The binder in this study, a nanobody, covered a largely hydrophobic surface of quinol monooxygenase YgiN from Pseudoduganella. Helices supplied most of the site and strands the adjoining part, with several leucines lying among lysines and a few other polar residues.

Target sequence: MIAISARITLAPEFTAAFGQAAAAIIAPTREESGCNYYVFGRDIEDANVILISEEWASEEALLDHLKSAHITDFLKKTQAMKMLGLEVKKYRVSSVGGMDS

Starting nanobody: QVQLQESGGGLVQPGGSLRLSCAASGLTSSILTMGWFRQAPGKEREFVAMISTLVDHTDYADSVKGRFTISRDNGKNTVYLQMDSLKPEDTAVYYCAASSYPSILLMRRGLGVSWGQGTQVTVSS

Here is the predicted structure of the unmutated complex.
């Protein structure tokens, strides 16, 4: 199982447009086979920071996502938006359980 | 502000081998895909190979499958292209590419990438 944590810092003039483009890929992404979790959020302390939390059943599921038309279209729409920072971490996870595990 | 430096090009006979290297410097923490393209005289730049830093995935143009191998150095922002069984049609300037976009399709199309200066590979009898 793969978990992704991403932090994107945007130039302030692009924050609203980025959010609108991101909203369009949520439902298609959550419908992908092997998408367990897919959320975009704003940093409470900085409205120009977007936090992304993802969980994929396998590396193959993540690869299929990265080949998808909706993610490719999203990246095309956002390629002109100035990013001031991008941090992405991948976690290879052996197990996931509730707090009572 | 990623800078890319290619090396390892040269003159080789048909059937020979070369290994290209590309070292990235600058803002390298944002690099999610790296790849190689080539441009023969009078032709458009074409995709050769790519590697994702996010998933364990490599991809190749059909014309080089089974002959070329892309790899990267873990913990370093260096990508390699091992070129075996070289043919005269492999003669080109080879360009390293890097992107902060995770899309495999965008890398294959050379969209949203930073380019190196290029290194000449000549395969001649």
């Amino acid at each position: 199982m793969i978990a992704i944590s991403a932090r994107i810092t945007l130039a302030p003039e692009f924050t609203a447009a980025f959010g609108q483009a991101a909203a369009a890929i949520i439902a298609p992404t959550r419908e992908e086979s092997g998408c367990n979790y897919y959320v975009f959020g704003r940093d409470i302390e900085d409205a120009n920071v977007i936090l992304i939390s993802e969980e994929w059943a396998s590396e193959e599921a993540l690869l299929d996502h990265l080949k998808s038309a909706h993610i490719t279209d999203f990246l095309k729409k956002t390629q002109a938006m100035k990013m001031l920072g991008l941090e992405v971490k991948k976690y290879r996870v052996s197990s996931v359980g509730g707090m009572d595990s | 502000q990623v800078q890319l430096q290619e090396s390892g090009g040269g003159l080789v006979q048909p059937g020979g081998s070369l290994r290209l290297s590309c070292a990235a410097s600058g803002l390298t923490s944002s690099i999610l895909t790296m790849g190689w393209f080539r441009q023969a005289p009078g032709k458009e730049r074409e995709f050769v190979a790519m590697i994702s830093t996010l998933v364990d995935h490599t991809d190749y143009a059909d014309s080089v499958k089974g002959r070329f191998t892309i790899s990267r150095d873990n913990g370093k922002n260096t990508v390699y292209l091992q070129m075996d069984s070289l043919k005269p049609e492999d003669t080109a300037v080879y360009y390293c590419a890097a992107s902060s976009y995770p899309s495999i399709l965008l890398m294959r199309r050379g969209l949203g990438v930073s380019w190196g200066q290029g290194t000449q590979v000549t395969v001649s009898s």

All structures and effects described here were predicted, and none came from measurement. Residues are numbered sequentially along each chain, not by an antibody scheme.

At the outset, the nanobody's CDR1 loop rested on target Leu86 and Val88, while CDR2 reached target Leu62, Leu63, Leu66 and Lys90. CDR3 lay along the target's helical surface from Leu63 to Gln79. Each candidate was made by mutating the current lead, initially the starting nanobody, and was compared with it.

## Candidate 1: L105P

Leu105 in CDR3 lay against target Thr72. Its replacement by proline was predicted to stabilize the complex, and the candidate became the current lead. Pro105 touched target Lys67 instead. Elsewhere, binder Leu54 gained contact with target Leu66, and binder Val55 replaced Ile104 against target Leu63. Proline restricts the backbone and may have favored a loop shape that suited the helix.

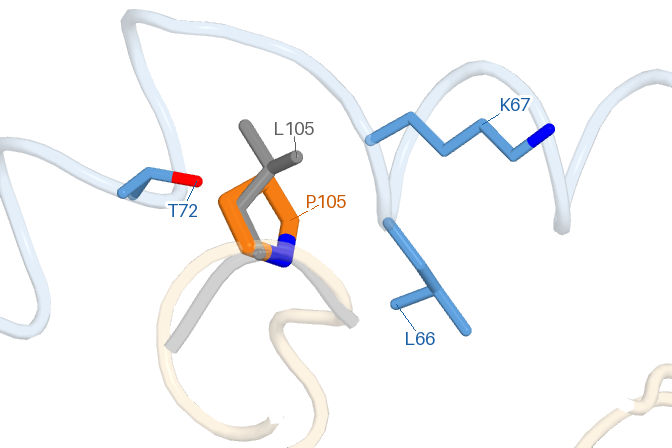
L105P beside target Leu66, Lys67 and Thr72, with the old side chain in gray, the new one in orange and target residues in blue. Only one of the repeated predictions is pictured each time, with dashes for its possible hydrogen bonds; some don't hold up in repeat predictions, and the text doesn't count them.

## Candidate 2: I104L

Ile104 in CDR3 touched target Leu66 and Lys67 and shared a backbone-to-backbone hydrogen bond with Leu66. With leucine there, predicted binding was weaker, and the mutation was dropped. The candidate could not be placed reliably on the target. Since the two residues are isomers, side-chain branching probably mattered.

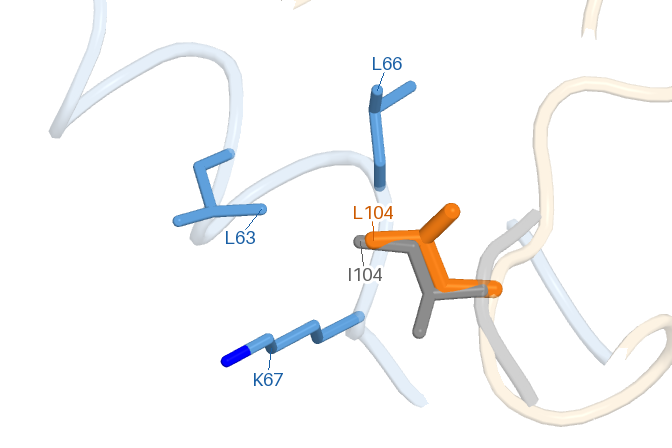
I104L with target Leu63, Leu66 and Lys67.

## Candidate 3: S103Y/P105I

In CDR3, Ser103 hydrogen-bonded to target Thr72 and Pro105 met target Lys67. Substituting tyrosine and isoleucine was expected to reduce affinity greatly, so the current lead stood. No dependable binding geometry emerged. Crowding at position 103 or loss of proline's restraint could have been responsible.

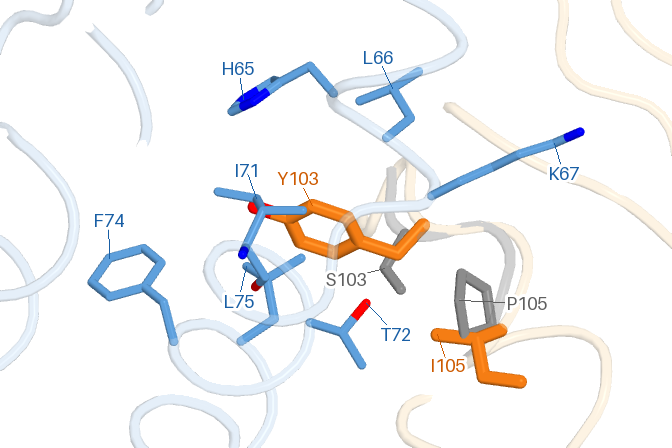
S103Y/P105I laid onto the earlier design's pose, near target Leu66, Lys67, Thr72 and Leu75.

## Candidate 4: P102I

Isoleucine replaced CDR3 Pro102, which sat against target Leu66 and Leu75. The change was predicted to destabilize the complex severely and was discarded. Its contacts remained uncertain, but hydrophobicity alone seemed a poor substitute for the compact ring.

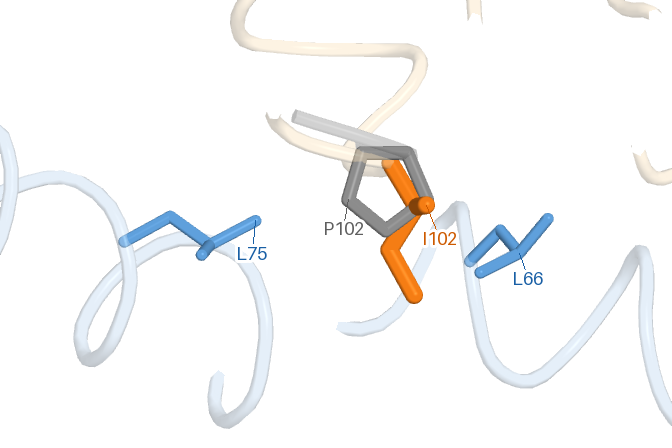
P102I with target Leu66 and Leu75.

## Candidate 5: L54G

Leu54 in CDR2 contacted target Leu66, and its backbone hydrogen-bonded to target Lys90. Predicted binding was far weaker with glycine, so leucine stayed. The nanobody's position was poorly defined. Glycine removes the side chain and frees the backbone, which may have compromised both interactions.

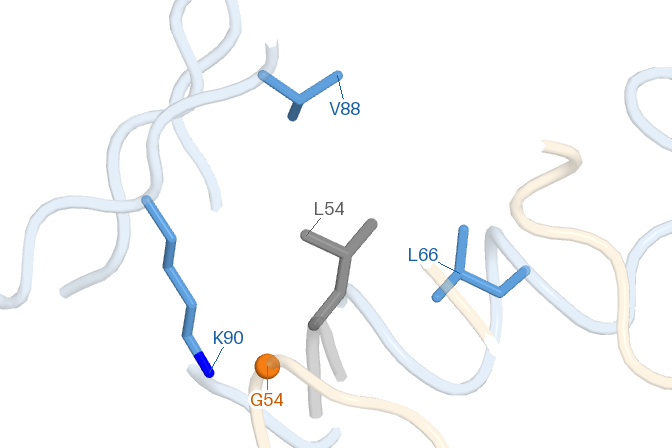
L54G superimposed on the earlier design's pose, with target Leu66, Val88 and Lys90.

## Candidate 6: R109E

Arg109 in CDR3 held its positive charge close to that of target Lys76. Glutamate at this position was expected to enhance affinity greatly, and it joined L105P in the current lead. Glu109 formed a salt bridge with that lysine. The likely benefit was twofold, as one mutation removed a repulsion and supplied an attraction.

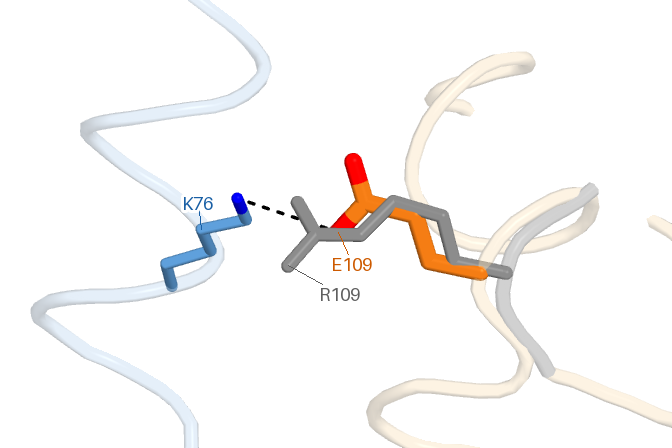
R109E beside target Lys76.

## Candidate 7: L32W/H57E

Leu32 in CDR1 touched target Val88, and His57 in CDR2 touched target Leu63. With tryptophan and glutamate in their places, predicted binding was much weaker, and neither was kept. The modelled arrangement was unreliable. Either a bulky indole at the strand or a charge beside a leucine might have been unfavorable.

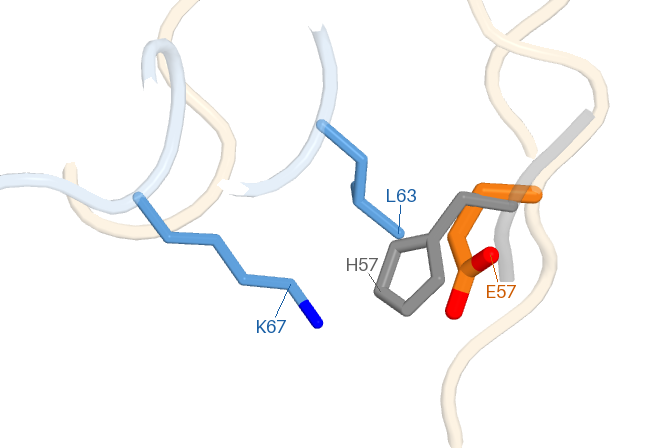
H57E with target Leu63 and Lys67.

## Candidate 8: V113A

Val113 in CDR3 had no persistent contact with the target. Shortening it to alanine was predicted to destabilize the complex, and valine was retained. Alanine made no lasting contact either, so the interface offered no explanation.

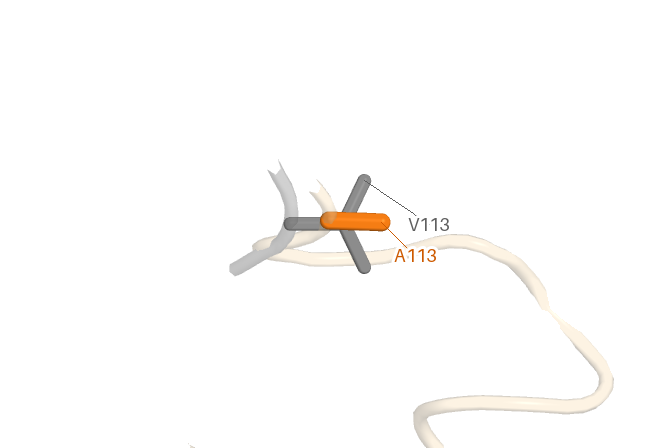
V113A, with no target residue near enough to be drawn.

## Candidate 9: S29K/P102S

This candidate altered CDR1 Ser29, which had no regular target partner, and CDR3 Pro102, which rested on target Leu66 and Leu75. The pair was expected to reduce affinity and was set aside. Lys29 found no steady partner, while Ser102 only grazed the two leucines. Lost nonpolar packing was the likelier cause, although a contribution from the lysine could not be excluded.

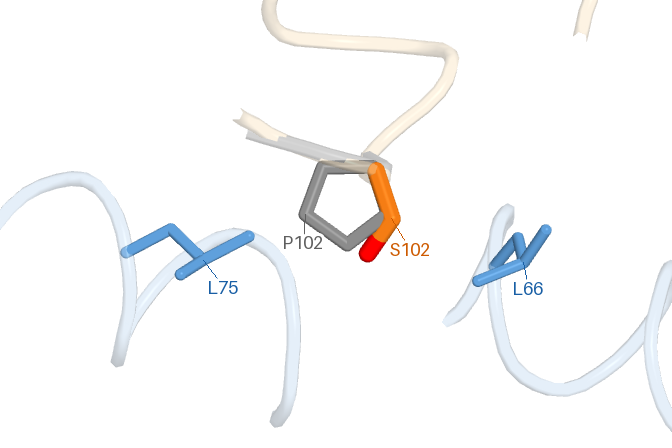
P102S beside target Leu66 and Leu75.

## Candidate 10: D56K

Asp56 in CDR2, in marginal contact with target Glu59, became lysine. Predicted binding was essentially unchanged, and the current lead remained. Lys56 also only brushed the glutamate. Unlike the reversal at binder position 109, this one formed no salt bridge, perhaps because the charges were too loosely associated.

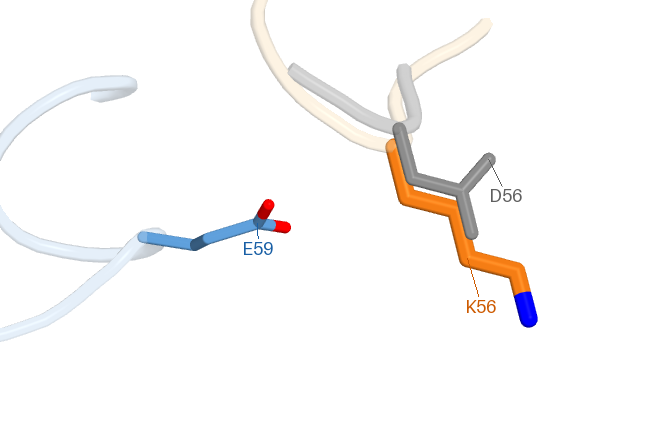
D56K beside target Glu59.

## Candidate 11: I104H

Histidine replaced binder Ile104, which lay against target Leu66 and Lys67. A large destabilization of the complex was predicted, and isoleucine stayed. His104 preserved the backbone hydrogen bond to Leu66 and the contact with Lys67, but no longer packed against Leu66. That hydrophobic fit apparently counted for more than a new backbone hydrogen bond between binder Asp56 and target Glu59.

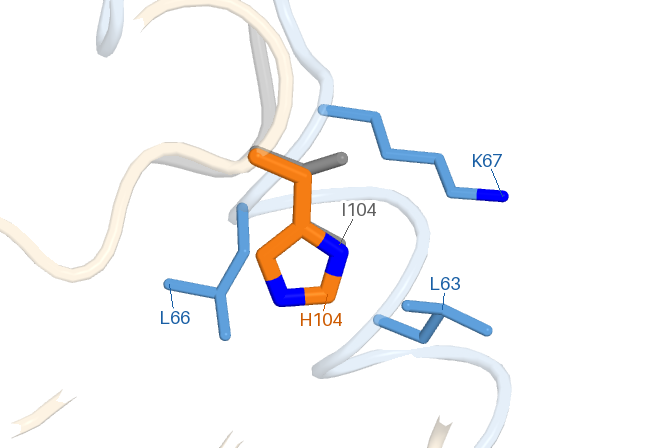
I104H with target Leu63, Leu66 and Lys67.

## Candidate 12: S100R

Ser100 in CDR3 made glancing contact with target Met83 and Leu86. Arginine was expected to leave affinity about the same and was not adopted. Its longer side chain settled against Leu86, but the cost of ordering so flexible a residue may have offset the added contact.

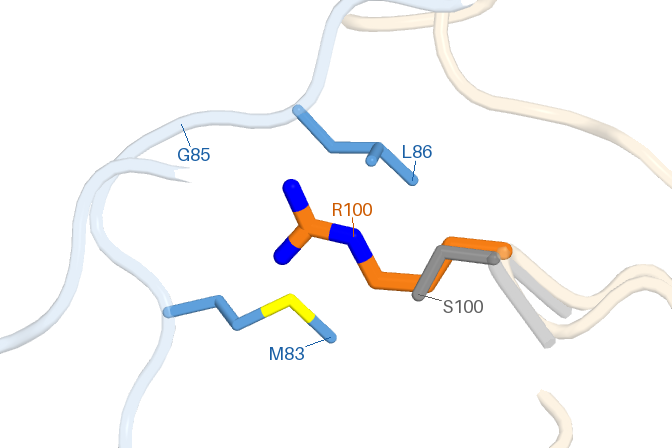
S100R with target Met83, Gly85 and Leu86.

## Candidate 13: L106Y

Leu106 in CDR3 nestled among target Thr72, Leu75 and Lys76. Tyrosine made predicted binding far weaker and was rejected. No trustworthy placement was found for the candidate. A space suited to leucine plausibly could not accept the longer, rigid phenol.

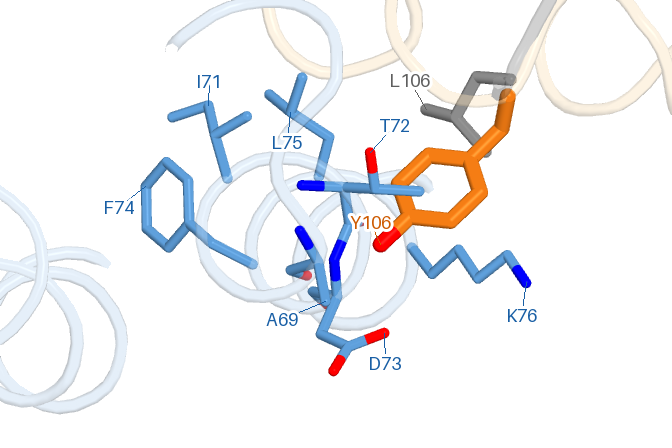
L106Y laid onto the earlier design's pose, with target residues including Thr72, Leu75 and Lys76.

## Candidate 14: S103G

Binder Ser103 both touched and hydrogen-bonded to target Thr72. Its mutation to glycine was predicted to destabilize the complex markedly and went no further. The nanobody adopted a different pose, in which Gly103 only skimmed target Leu75 and Gln79. The serine's hydrogen bond, or its less flexible backbone, may have held CDR3 in register.

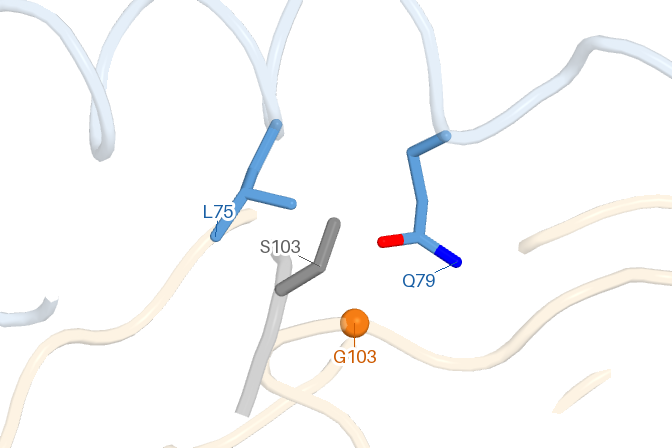
S103G with the old binder laid onto the new pose, near target Leu75 and Gln79.

## Candidate 15: L32F

Phenylalanine replaced CDR1 Leu32, the partner of target Val88. This was expected to reduce affinity, and the current lead was unchanged. Phe32 still met Val88, and binder Ile104 regained contact with target Leu63. The contacts therefore did not explain the loss, though an aromatic ring may have fitted the strand less well.

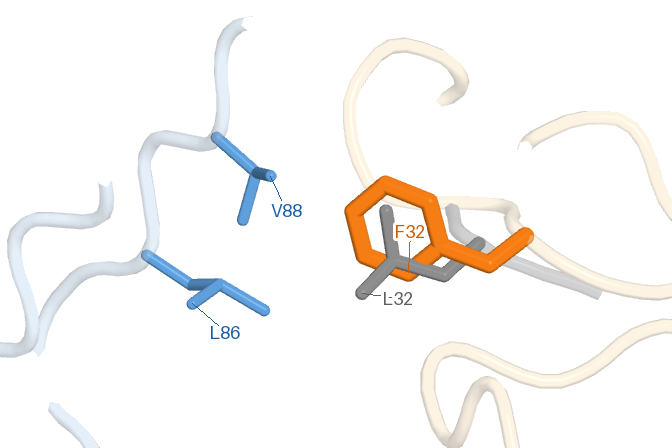
L32F with target Leu86 and Val88.

## Candidate 16: Y101A/L111G

Two CDR3 residues were trimmed: Tyr101, which lay on target Leu75 and Gln79, and Leu111, which lightly touched target Lys76 and Gln79. Predicted binding was stronger, and both mutations entered the current lead. Ala101 kept the Leu75 contact, and Gly111 grazed Gln79. Binder Gly112 gained a backbone hydrogen bond to target Gln79, while binder Leu106 lost contact with target Thr72. Removing bulk may have let the backbone approach the helix, but neither mutation could be credited alone.

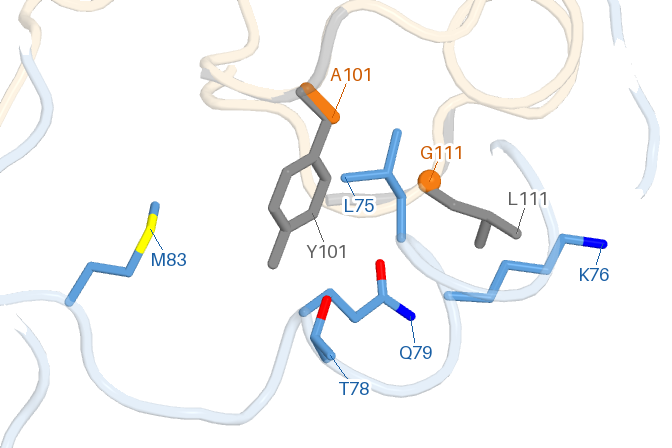
Y101A/L111G with target Leu75, Lys76, Thr78, Gln79 and Met83.

## Candidate 17: S103A/P105Y

Binder Ser103, hydrogen-bonded to target Thr72, became alanine, and binder Pro105, against target Lys67, became tyrosine. Together they were expected to reduce affinity sharply and were not retained. The resulting complex was too uncertain for contacts to be assigned. Loss of the hydroxyl was a plausible cause, but its effect could not be separated from replacement of the proline.

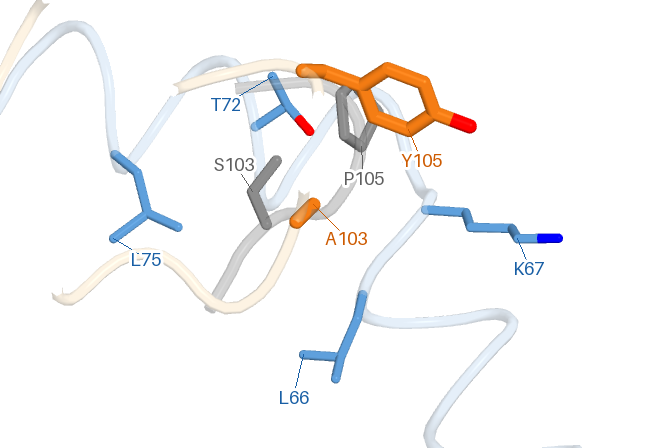
S103A/P105Y superimposed on the earlier design's pose, with target Leu66, Lys67, Thr72 and Leu75.

## The final design and the target's preferences

The best design was candidate 16, carrying Y101A/L105P/R109E/L111G. Its interface was modelled with confidence, and its predicted binding was far stronger than that of the starting nanobody.

Final sequence: QVQLQESGGGLVQPGGSLRLSCAASGLTSSILTMGWFRQAPGKEREFVAMISTLVDHTDYADSVKGRFTISRDNGKNTVYLQMDSLKPEDTAVYYCAASSAPSIPLMREGGGVSWGQGTQVTVSS

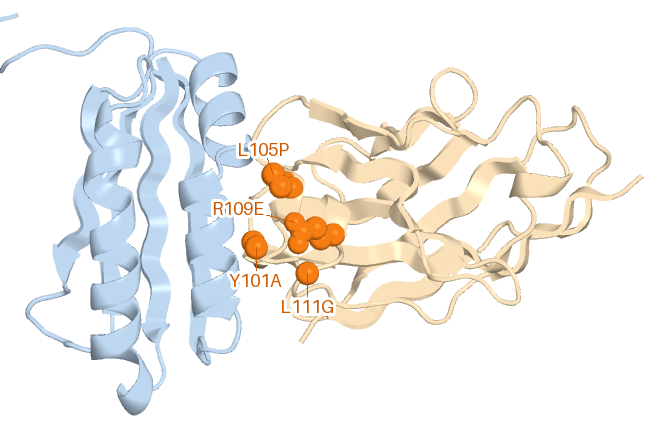
The final complex, with the target in pale blue, the binder in pale orange and side chains that differ from the start as orange spheres.

The predictions favored a closely fitted CDR3 on the target's helices. Binder Pro102, Ile104 and Leu106 provided nonpolar cover for target Leu66 and Leu75, binder Ser103 offered a small hydrogen-bonding side chain to target Thr72, and binder Pro105 met target Lys67. An acidic residue at binder position 109, opposite target Lys76, gave the largest predicted gain. Small residues at binder positions 101 and 111 were favored as a pair. Outside CDR3, aliphatic binder residues extended the interface, with Leu32 on target Val88 and Leu54 and Val55 on the helical leucines.

The predictions disfavored aromatic residues at binder positions 32 and 106, glycine at 54, alanine at 113, and every candidate that altered positions 102 to 104, even by an isomer. Positive charge at the peripheral positions 56 and 100 brought no predicted benefit. On this surface, side-chain shape and one well-placed charge appeared to matter more than added bulk.